Interviewer: The target is the fungal mitochondrial 10 kDa heat shock protein: MSTLLKSAKSIVPLMDRVLVQRIKAQAKTASGLYLPEKNVEKLNQAEVVAVGPGFTDANGNKVVPQVKVGDQVLIPQFGGSTIKLGNDDEVILFRDAEILAKIAKD

The starting nanobody is: EVQLLESGGGEVQPGGSLRLSCAASGFTLSEYILHWYRQAPGKQREWVSTILSGGSTFYAESVKGRFTISRDNAKNTLYLQMSSLRAEDTAVYYCARFDGSAGSGRVWGQGTLVTVKP

Folding the sequences together gives this model.
């Protein structure tokens, strides 16, 4: 279910949660040419925009999400909590464990 | 061709304020997610703030309430307004853009130094 919020300032991921933004179709080049959309797999790619602080487990160890802001990740086709921010921005809240993979930059 | 250029750094006293600028060329700022990062001597680069293409903003806990990210689309420039500065804010500040496509990912600026005197 999606939720509409007036301001993104009110969203702080707790514990092991991660906020991502799904990668949109590529924008036009500086010359105004539209780039063709790639295949459907790119619709399940996202960029991490906020990361929760983690938690302390039963043994006293700090467990933190394995992703950082700016990482590109693969997300499941379904799941997460979609949040509409009211200015064309839309983000999805996941638990760290629900994120499928980090996409290597090299 | 795509470039980011930071400016506005300098020395300030604790409790002071500075505004950093990041001039973008070769692309339209408002079409991308933009970030500020900082790197203190001997530390890893850490995330500071993010602005989404629609204008939504996010902040690291350590800077909430003291720093404000913004942009001026007419000038194609990203800003970081810093206030209530502390010694731990001393760092080189970088702006960054993520490409969002396959490949290299981030475009970084050269950095601008902020020094908060003890």
């Amino acid at each position: 279910m999606s939720t509409l919020l007036k301001s993104a300032k009110s969203i702080v991921p707790l514990m092991d949660r991660v906020l991502v933004q799904r990668i949109k179709a590529q924008a036009k080049t500086a010359s105004g040419l539209y780039l063709p959309e790639k295949n459907v797999e790119k619709l399940n790619q996202a960029e991490v925009v906020a990361v929760g602080p983690g938690f302390t487990d039963a043994n006293g160890n700090k467990v933190v999400p394995q992703v950082k802001v700016g990482d590109q990740v693969l997300i499941p086709q379904f799941g997460g909590s979609t949040i509409k921010l009211g200015n064309d921005d839309e983000v999805i809240l996941f638990r760290d464990a629900e994120i499928l993979a980090k996409i290597a930059k090299d | 061709e795509v470039q980011l250029l930071e400016s506005g750094g300098g020395e300030v006293q604790p409790g002071g304020s500075l505004r950093l600028s990041c001039a973008a060329s070769g692309f339209t700022l408002s079409e991308y997610i933009l970030h500020w990062y900082r790197q203190a001597p001997g530390k890893q680069r850490e995330w500071v703030s993010t602005i989404l293409s629609g204008g939504s903003t996010f902040y690291a806990e350590s800077v909430k309430g003291r720093f404000t990210i913004s942009r001026d689309n007419a000038k194609n420039t990203l800003y970081l307004q810093m206030s209530s500065l502390r010694a731990e804010d001393t760092a080189v500040y970088y702006c960054a853009r993520f490409d969002g496509s396959a490949g290299s990912g981030r475009v970084w600026g050269q950095g601008t130094l902020v020094t908060v005197k003890p």

All structures and binding effects here are computed predictions, not measurements.

Numbering each chain sequentially, the first mutant changes binder glycines 54 and 55 to asparagine. In CDR2, both backbones hydrogen-bond to target Asp89, and that of Gly54 also to Asn87. What happens?

Designer: Predicted affinity falls sharply, and no reliable pose emerges. This turn may need glycine's backbone freedom, though the pair cannot show which replacement is responsible. The start remains the parent sequence.

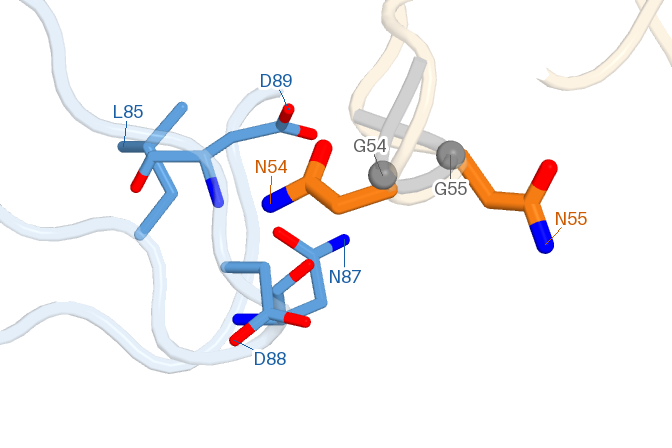
Glycines 54 and 55 to asparagine, overlaid on the parent pose, with old residues gray, new ones orange, and target Leu85, Asn87, Asp88 and Asp89 blue. The close-ups each come from a single predicted structure, whose polar contacts are dashed; the text counts only contacts that most of the models share.

Interviewer: What about isoleucine 33 to histidine, in CDR1? The isoleucine rests against target Glu47.

Designer: That is predicted to destabilize the complex greatly, leaving no trustworthy pose. A polar ring probably substitutes poorly for branched, nonpolar packing. Ile33 stays.

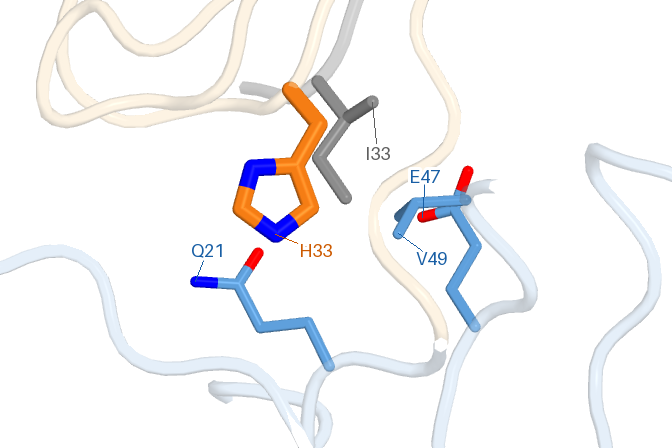
Isoleucine 33 to histidine, with target Gln21, Glu47 and Val49.

Interviewer: And serine 56 to glutamine? This CDR2 serine hydrogen-bonds to target Asn87 and Asp89, and also meets Asp89 through packing and a backbone hydrogen bond.

Designer: It is expected to hurt badly and is dropped. The binder cannot be placed with confidence. Flexible, polar glutamine may lose serine's short-range bonds without offering anything in return.

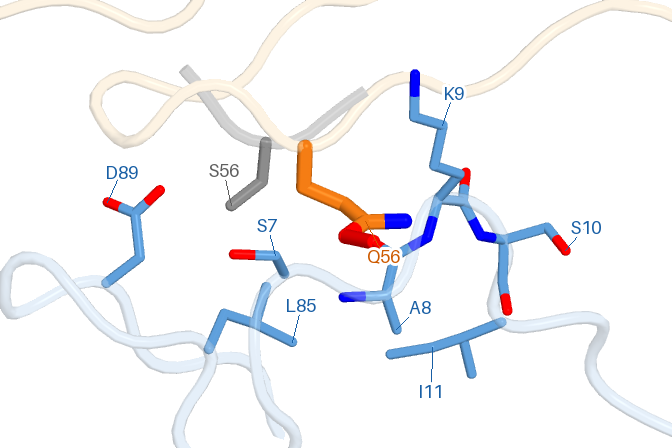
Serine 56 to glutamine, with target Lys9, Ile11, Leu85 and Asp89.

Interviewer: In CDR3, Gly100 only grazes target Ile23 and Gln72. What does glycine 100 to tyrosine do?

Designer: Predicted affinity is about unchanged, so glycine stays. The pose shifts, tyrosine lies against target Ile23 and Ala27, and binder Arg106 gains a hydrogen bond to the target's Gly70 backbone. These added contacts bring no evident benefit.

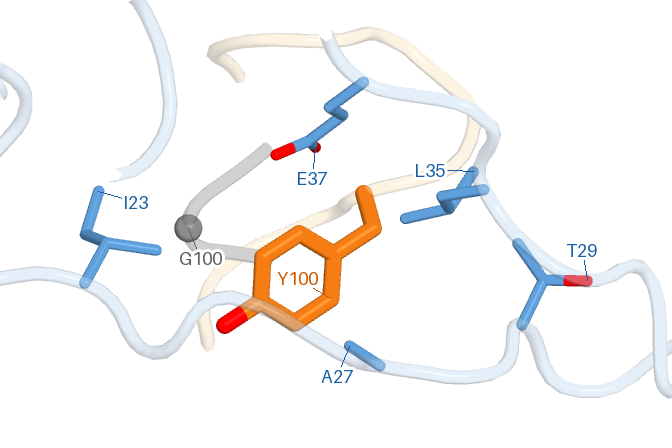
Glycine 100 to tyrosine, with the old binder overlaid on the new pose, near target Ile23 and Ala27.

Interviewer: How about glycine 55 to glutamate, where the backbone bonds to target Asp89?

Designer: It is expected neither to help nor to hurt, and the parent sequence stands. The backbone bond survives a shift in pose, suggesting that this position can accommodate a side chain.

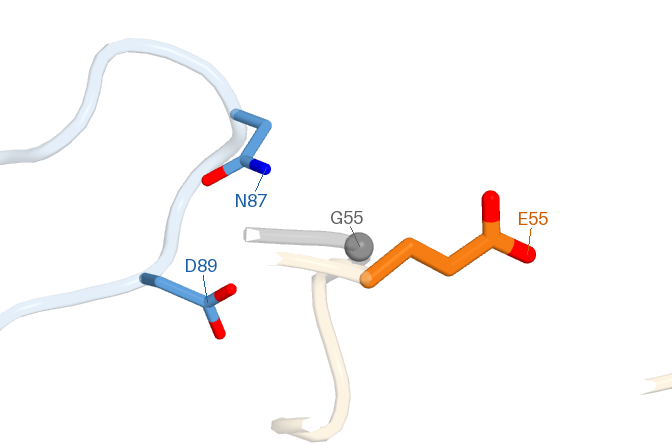
Glycine 55 to glutamate, with target Asn87 and Asp89.

Interviewer: Leu52 in CDR2 sits against target Val49 and Asp89. What about leucine 52 to phenylalanine?

Designer: Predicted affinity decreases steeply, with no dependable pose. The larger, rigid ring may not fit the space that leucine fills, so leucine remains.

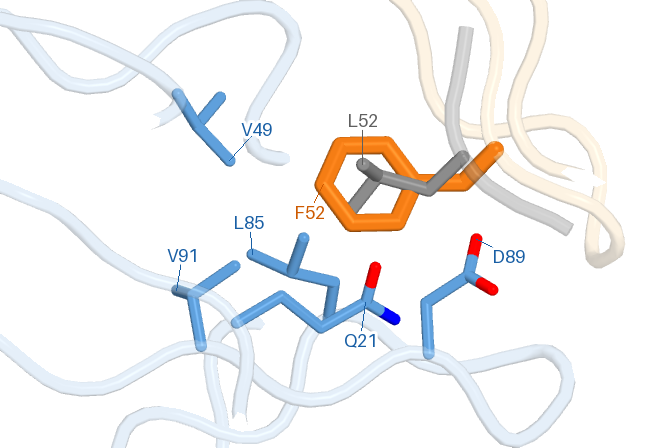
Leucine 52 to phenylalanine, with target Gln21, Val49, Asp89 and Val91.

Interviewer: What does serine 56 to tyrosine do, given serine's bonds to target Asn87 and Asp89?

Designer: Predicted affinity rises, and this becomes the parent sequence. In a shifted pose, tyrosine hydrogen-bonds to the backbone of target Lys9 and Ile11, packs against Leu85 and Asp89, and keeps the backbone bond to Asp89. Its ring probably supplies packing that glutamine cannot.

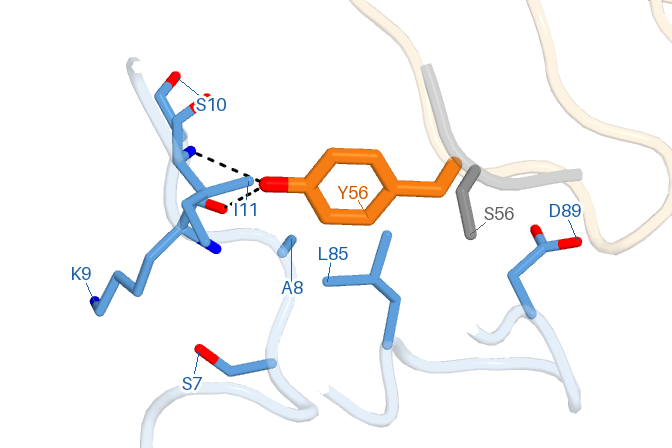
Serine 56 to tyrosine, with target Lys9, Ile11, Leu85 and Asp89.

Interviewer: And serine 53 to arginine? That CDR2 serine hardly reaches target Asp89.

Designer: This is predicted to stabilize the complex and is carried forward. Arginine lies along target Gln21 and Lys24 and hydrogen-bonds to the backbone of Arg22. Its length seems to reach a strand that serine cannot.

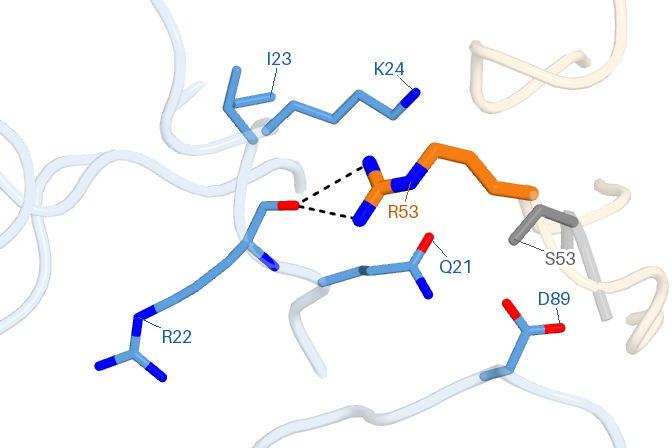
Serine 53 to arginine, with target Gln21, Arg22, Lys24 and Asp89.

Interviewer: The next mutant combines glutamate 31 to aspartate, in CDR1, with tyrosine 56 to phenylalanine. Glu31 just brushes target Lys24. Tyr56 touches target Ala8, Ile11, Leu85 and Asp89, with hydrogen bonds to Lys9, Ile11 and Asp89. How does it fare?

Designer: Predicted affinity increases, and both join the parent sequence. Asp31 forms a salt bridge with target Lys24. Phe56 loses the hydroxyl's bonds but packs against target Lys9, Ser10, Ile11, Leu85 and Asp89, keeping its backbone bond. Binder Asp99 gains contact with target Ile23, while binder Phe98 leaves target Glu47 and binder Arg106 loses its bond to target Gly70. Either replacement could account for the gain.

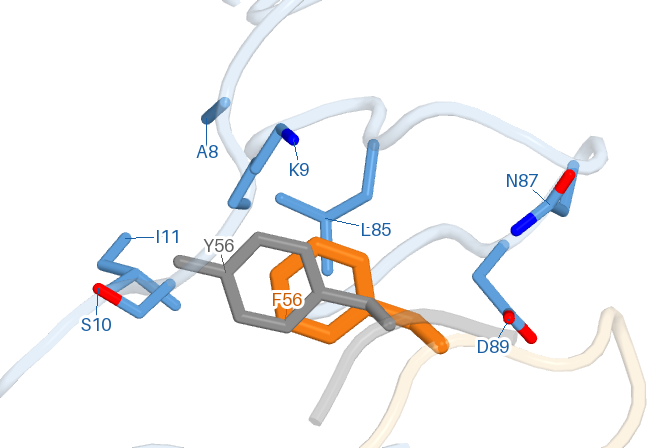
Tyrosine 56 to phenylalanine, with target Lys9, Ser10, Ile11, Leu85 and Asp89.

Interviewer: What about glycine 54 to leucine? The glycine's backbone still bonds to target Asp89.

Designer: Predicted affinity falls a long way, and no convincing pose is found. A bulky side chain may crowd the target loop or strain the binder's turn. Glycine stays.

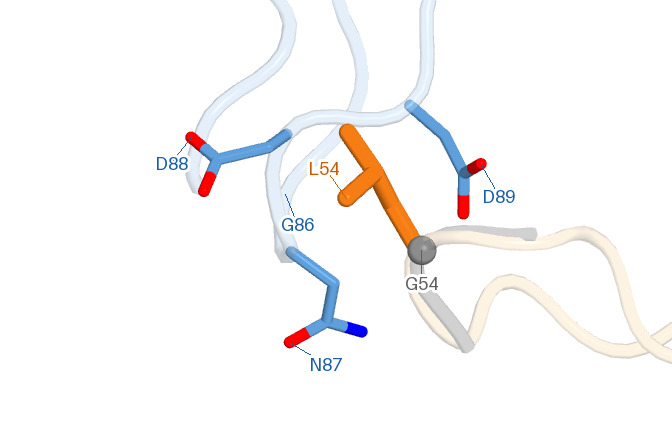
Glycine 54 to leucine, overlaid on the parent pose, with target Gly86, Asn87, Asp88 and Asp89.

Interviewer: And glycine 54 to asparagine alone, at that same contact with target Asp89?

Designer: It is expected to hurt severely and is set aside, again without a reliable pose. This replacement could therefore be enough to explain the double asparagine mutant, although the parent sequence has since changed.

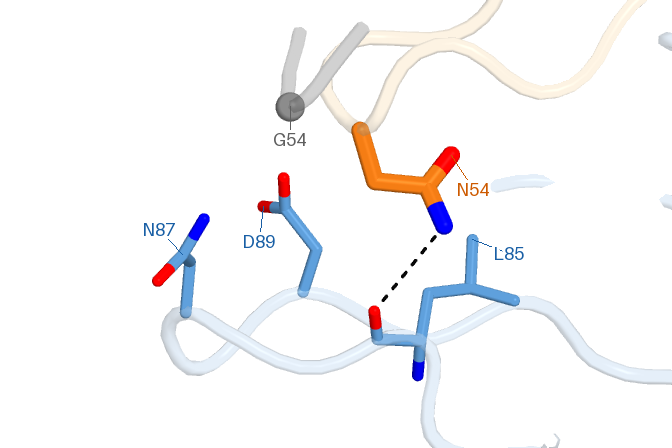
Glycine 54 to asparagine, with target Leu85, Asn87 and Asp89.

Interviewer: Phe58 in CDR2 covers target Ile11, Leu19, Val49 and Ala50. What follows from phenylalanine 58 to isoleucine?

Designer: Predicted affinity holds about level, so phenylalanine remains. Isoleucine keeps only the Val49 contact, while binder Arg53 gains a backbone hydrogen bond to target Gln21, which may offset the lost packing.

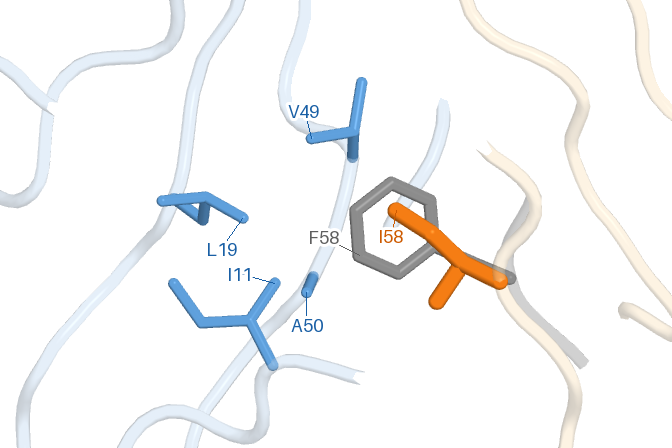
Phenylalanine 58 to isoleucine, with target Ile11, Leu19, Val49 and Ala50.

Interviewer: What about phenylalanine 58 to tryptophan with phenylalanine 98 to asparagine? The former covers that nonpolar patch, and the latter, in CDR3, touches target Gly70.

Designer: The pair is predicted to destabilize the complex and is not kept. Trp58 contacts target Ile11, Val49 and Ala50 and bonds to the Ile11 backbone, while Asn98 touches and hydrogen-bonds to target Glu47. Other bonds form too, but binder Phe56 and Asp99 lose their packing against target Asp89 and Ile23, respectively. The new bonds may not repay that loss, and neither replacement can be blamed alone.

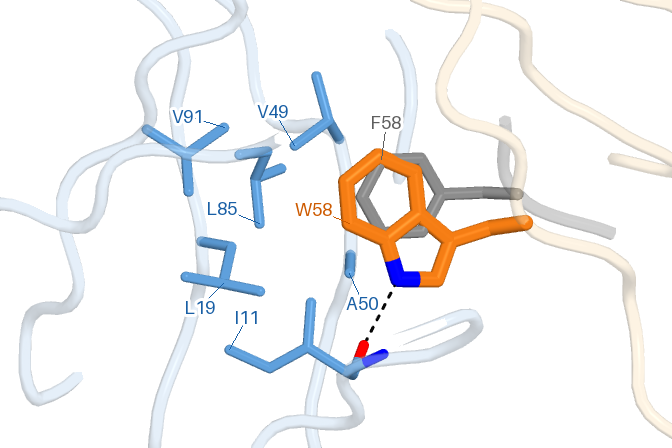
Phenylalanine 58 to tryptophan, with target Ile11, Leu19, Val49 and Ala50.

Interviewer: His35 in CDR1 hydrogen-bonds to target Glu47. What does histidine 35 to asparagine do?

Designer: Predicted affinity decreases, so histidine stays. Asparagine still bonds to Glu47, and CDR3 gains contacts with target Glu47 and Gly70. However, binder Ile33 loses target Val49, and binder Asp99 loses target Ile23. Histidine's shape may support the surrounding packing.

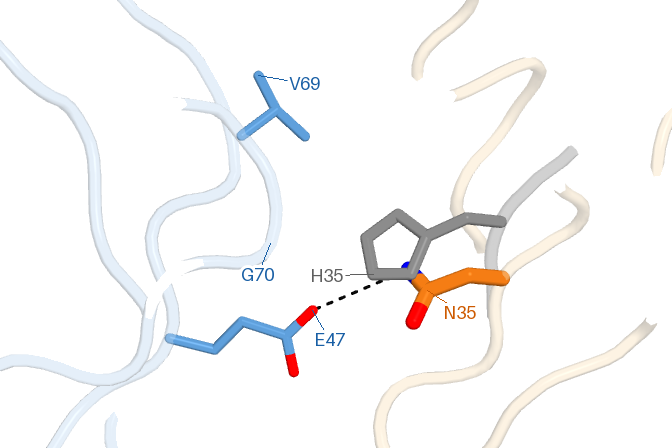
Histidine 35 to asparagine, with target Glu47, Val69 and Gly70.

Interviewer: And isoleucine 33 to alanine with arginine 53 to lysine? Ile33 meets target Gln21, Glu47 and Val49, while Arg53 meets target Gln21, Lys24 and the Arg22 backbone.

Designer: Together they are expected to hurt greatly, and both are dropped. The pose shifts and CDR3 contacts rearrange. Alanine only skims target Gln21 and Glu47, and lysine gives up arginine's contacts, leaving a backbone bond to target Asp89. Lost packing at either position could be responsible.

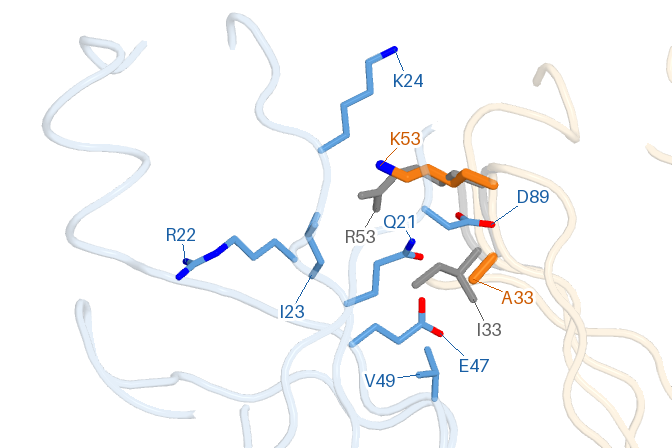
Isoleucine 33 to alanine and arginine 53 to lysine, with target Gln21, Arg22, Lys24, Glu47, Val49 and Asp89.

Interviewer: What about glycine 54 to glutamate, at the backbone bond to target Asp89?

Designer: Predicted affinity falls sharply, with no credible pose, and glycine remains. Repulsion from Asp89 could contribute, but neutral leucine and asparagine also fare badly, so limited space or backbone geometry is the likelier cause.

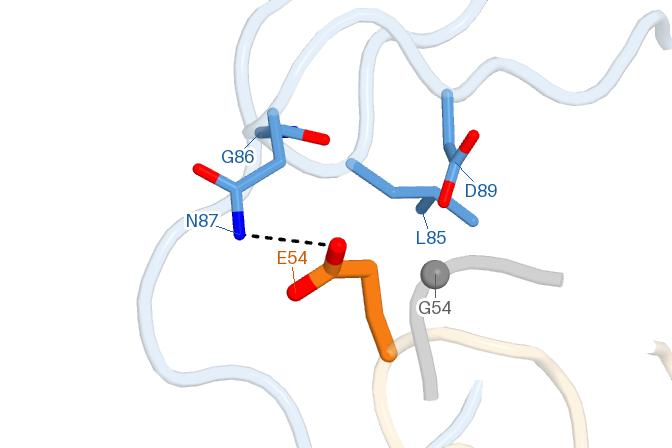
Glycine 54 to glutamate, with target Leu85, Gly86, Asn87 and Asp89.

Interviewer: Which variant ranks highest overall?

Designer: The one carrying Asp31, Arg53 and Phe56, whose modelled interface is confident and whose predicted affinity is far above the start's: EVQLLESGGGEVQPGGSLRLSCAASGFTLSDYILHWYRQAPGKQREWVSTILRGGFTFYAESVKGRFTISRDNAKNTLYLQMSSLRAEDTAVYYCARFDGSAGSGRVWGQGTLVTVKP

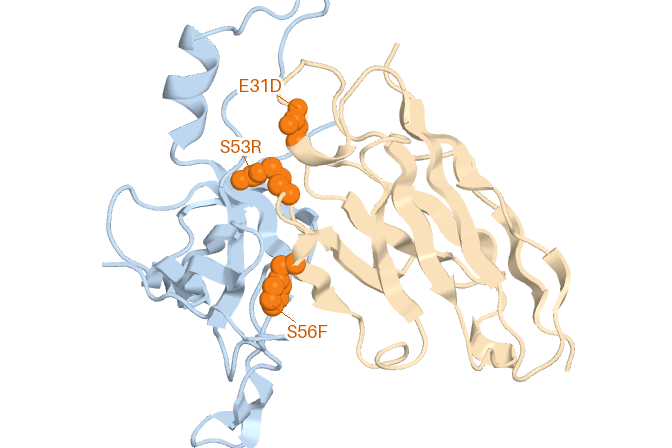
The whole final complex, with the target pale blue, the binder pale orange, and side chains that differ from the start as orange spheres.

Interviewer: What does this target want from a binder?

Designer: The predictions favor an interface centered on CDR2. That means glycine at 54, backbone bonds to target Asp89, and an aromatic ring at 56 against target Ile11 and Leu85. They also favor leucine at 52 and arginine at 53, which reaches the strand around target Gln21. Position 55 tolerates glutamate, and 58 accepts phenylalanine or isoleucine against target Val49.

In CDR1, they favor Ile33 and His35 against target Glu47, and possibly Asp31 beside target Lys24. Framework Tyr37 and Trp47 contact target Val69, though no mutant tests them.

The predictions argue against side chains at 54, phenylalanine at 52, glutamine at 56, histidine at 33 and asparagine at 35. They also disfavor Trp58 paired with Asn98, and Ala33 paired with Lys53.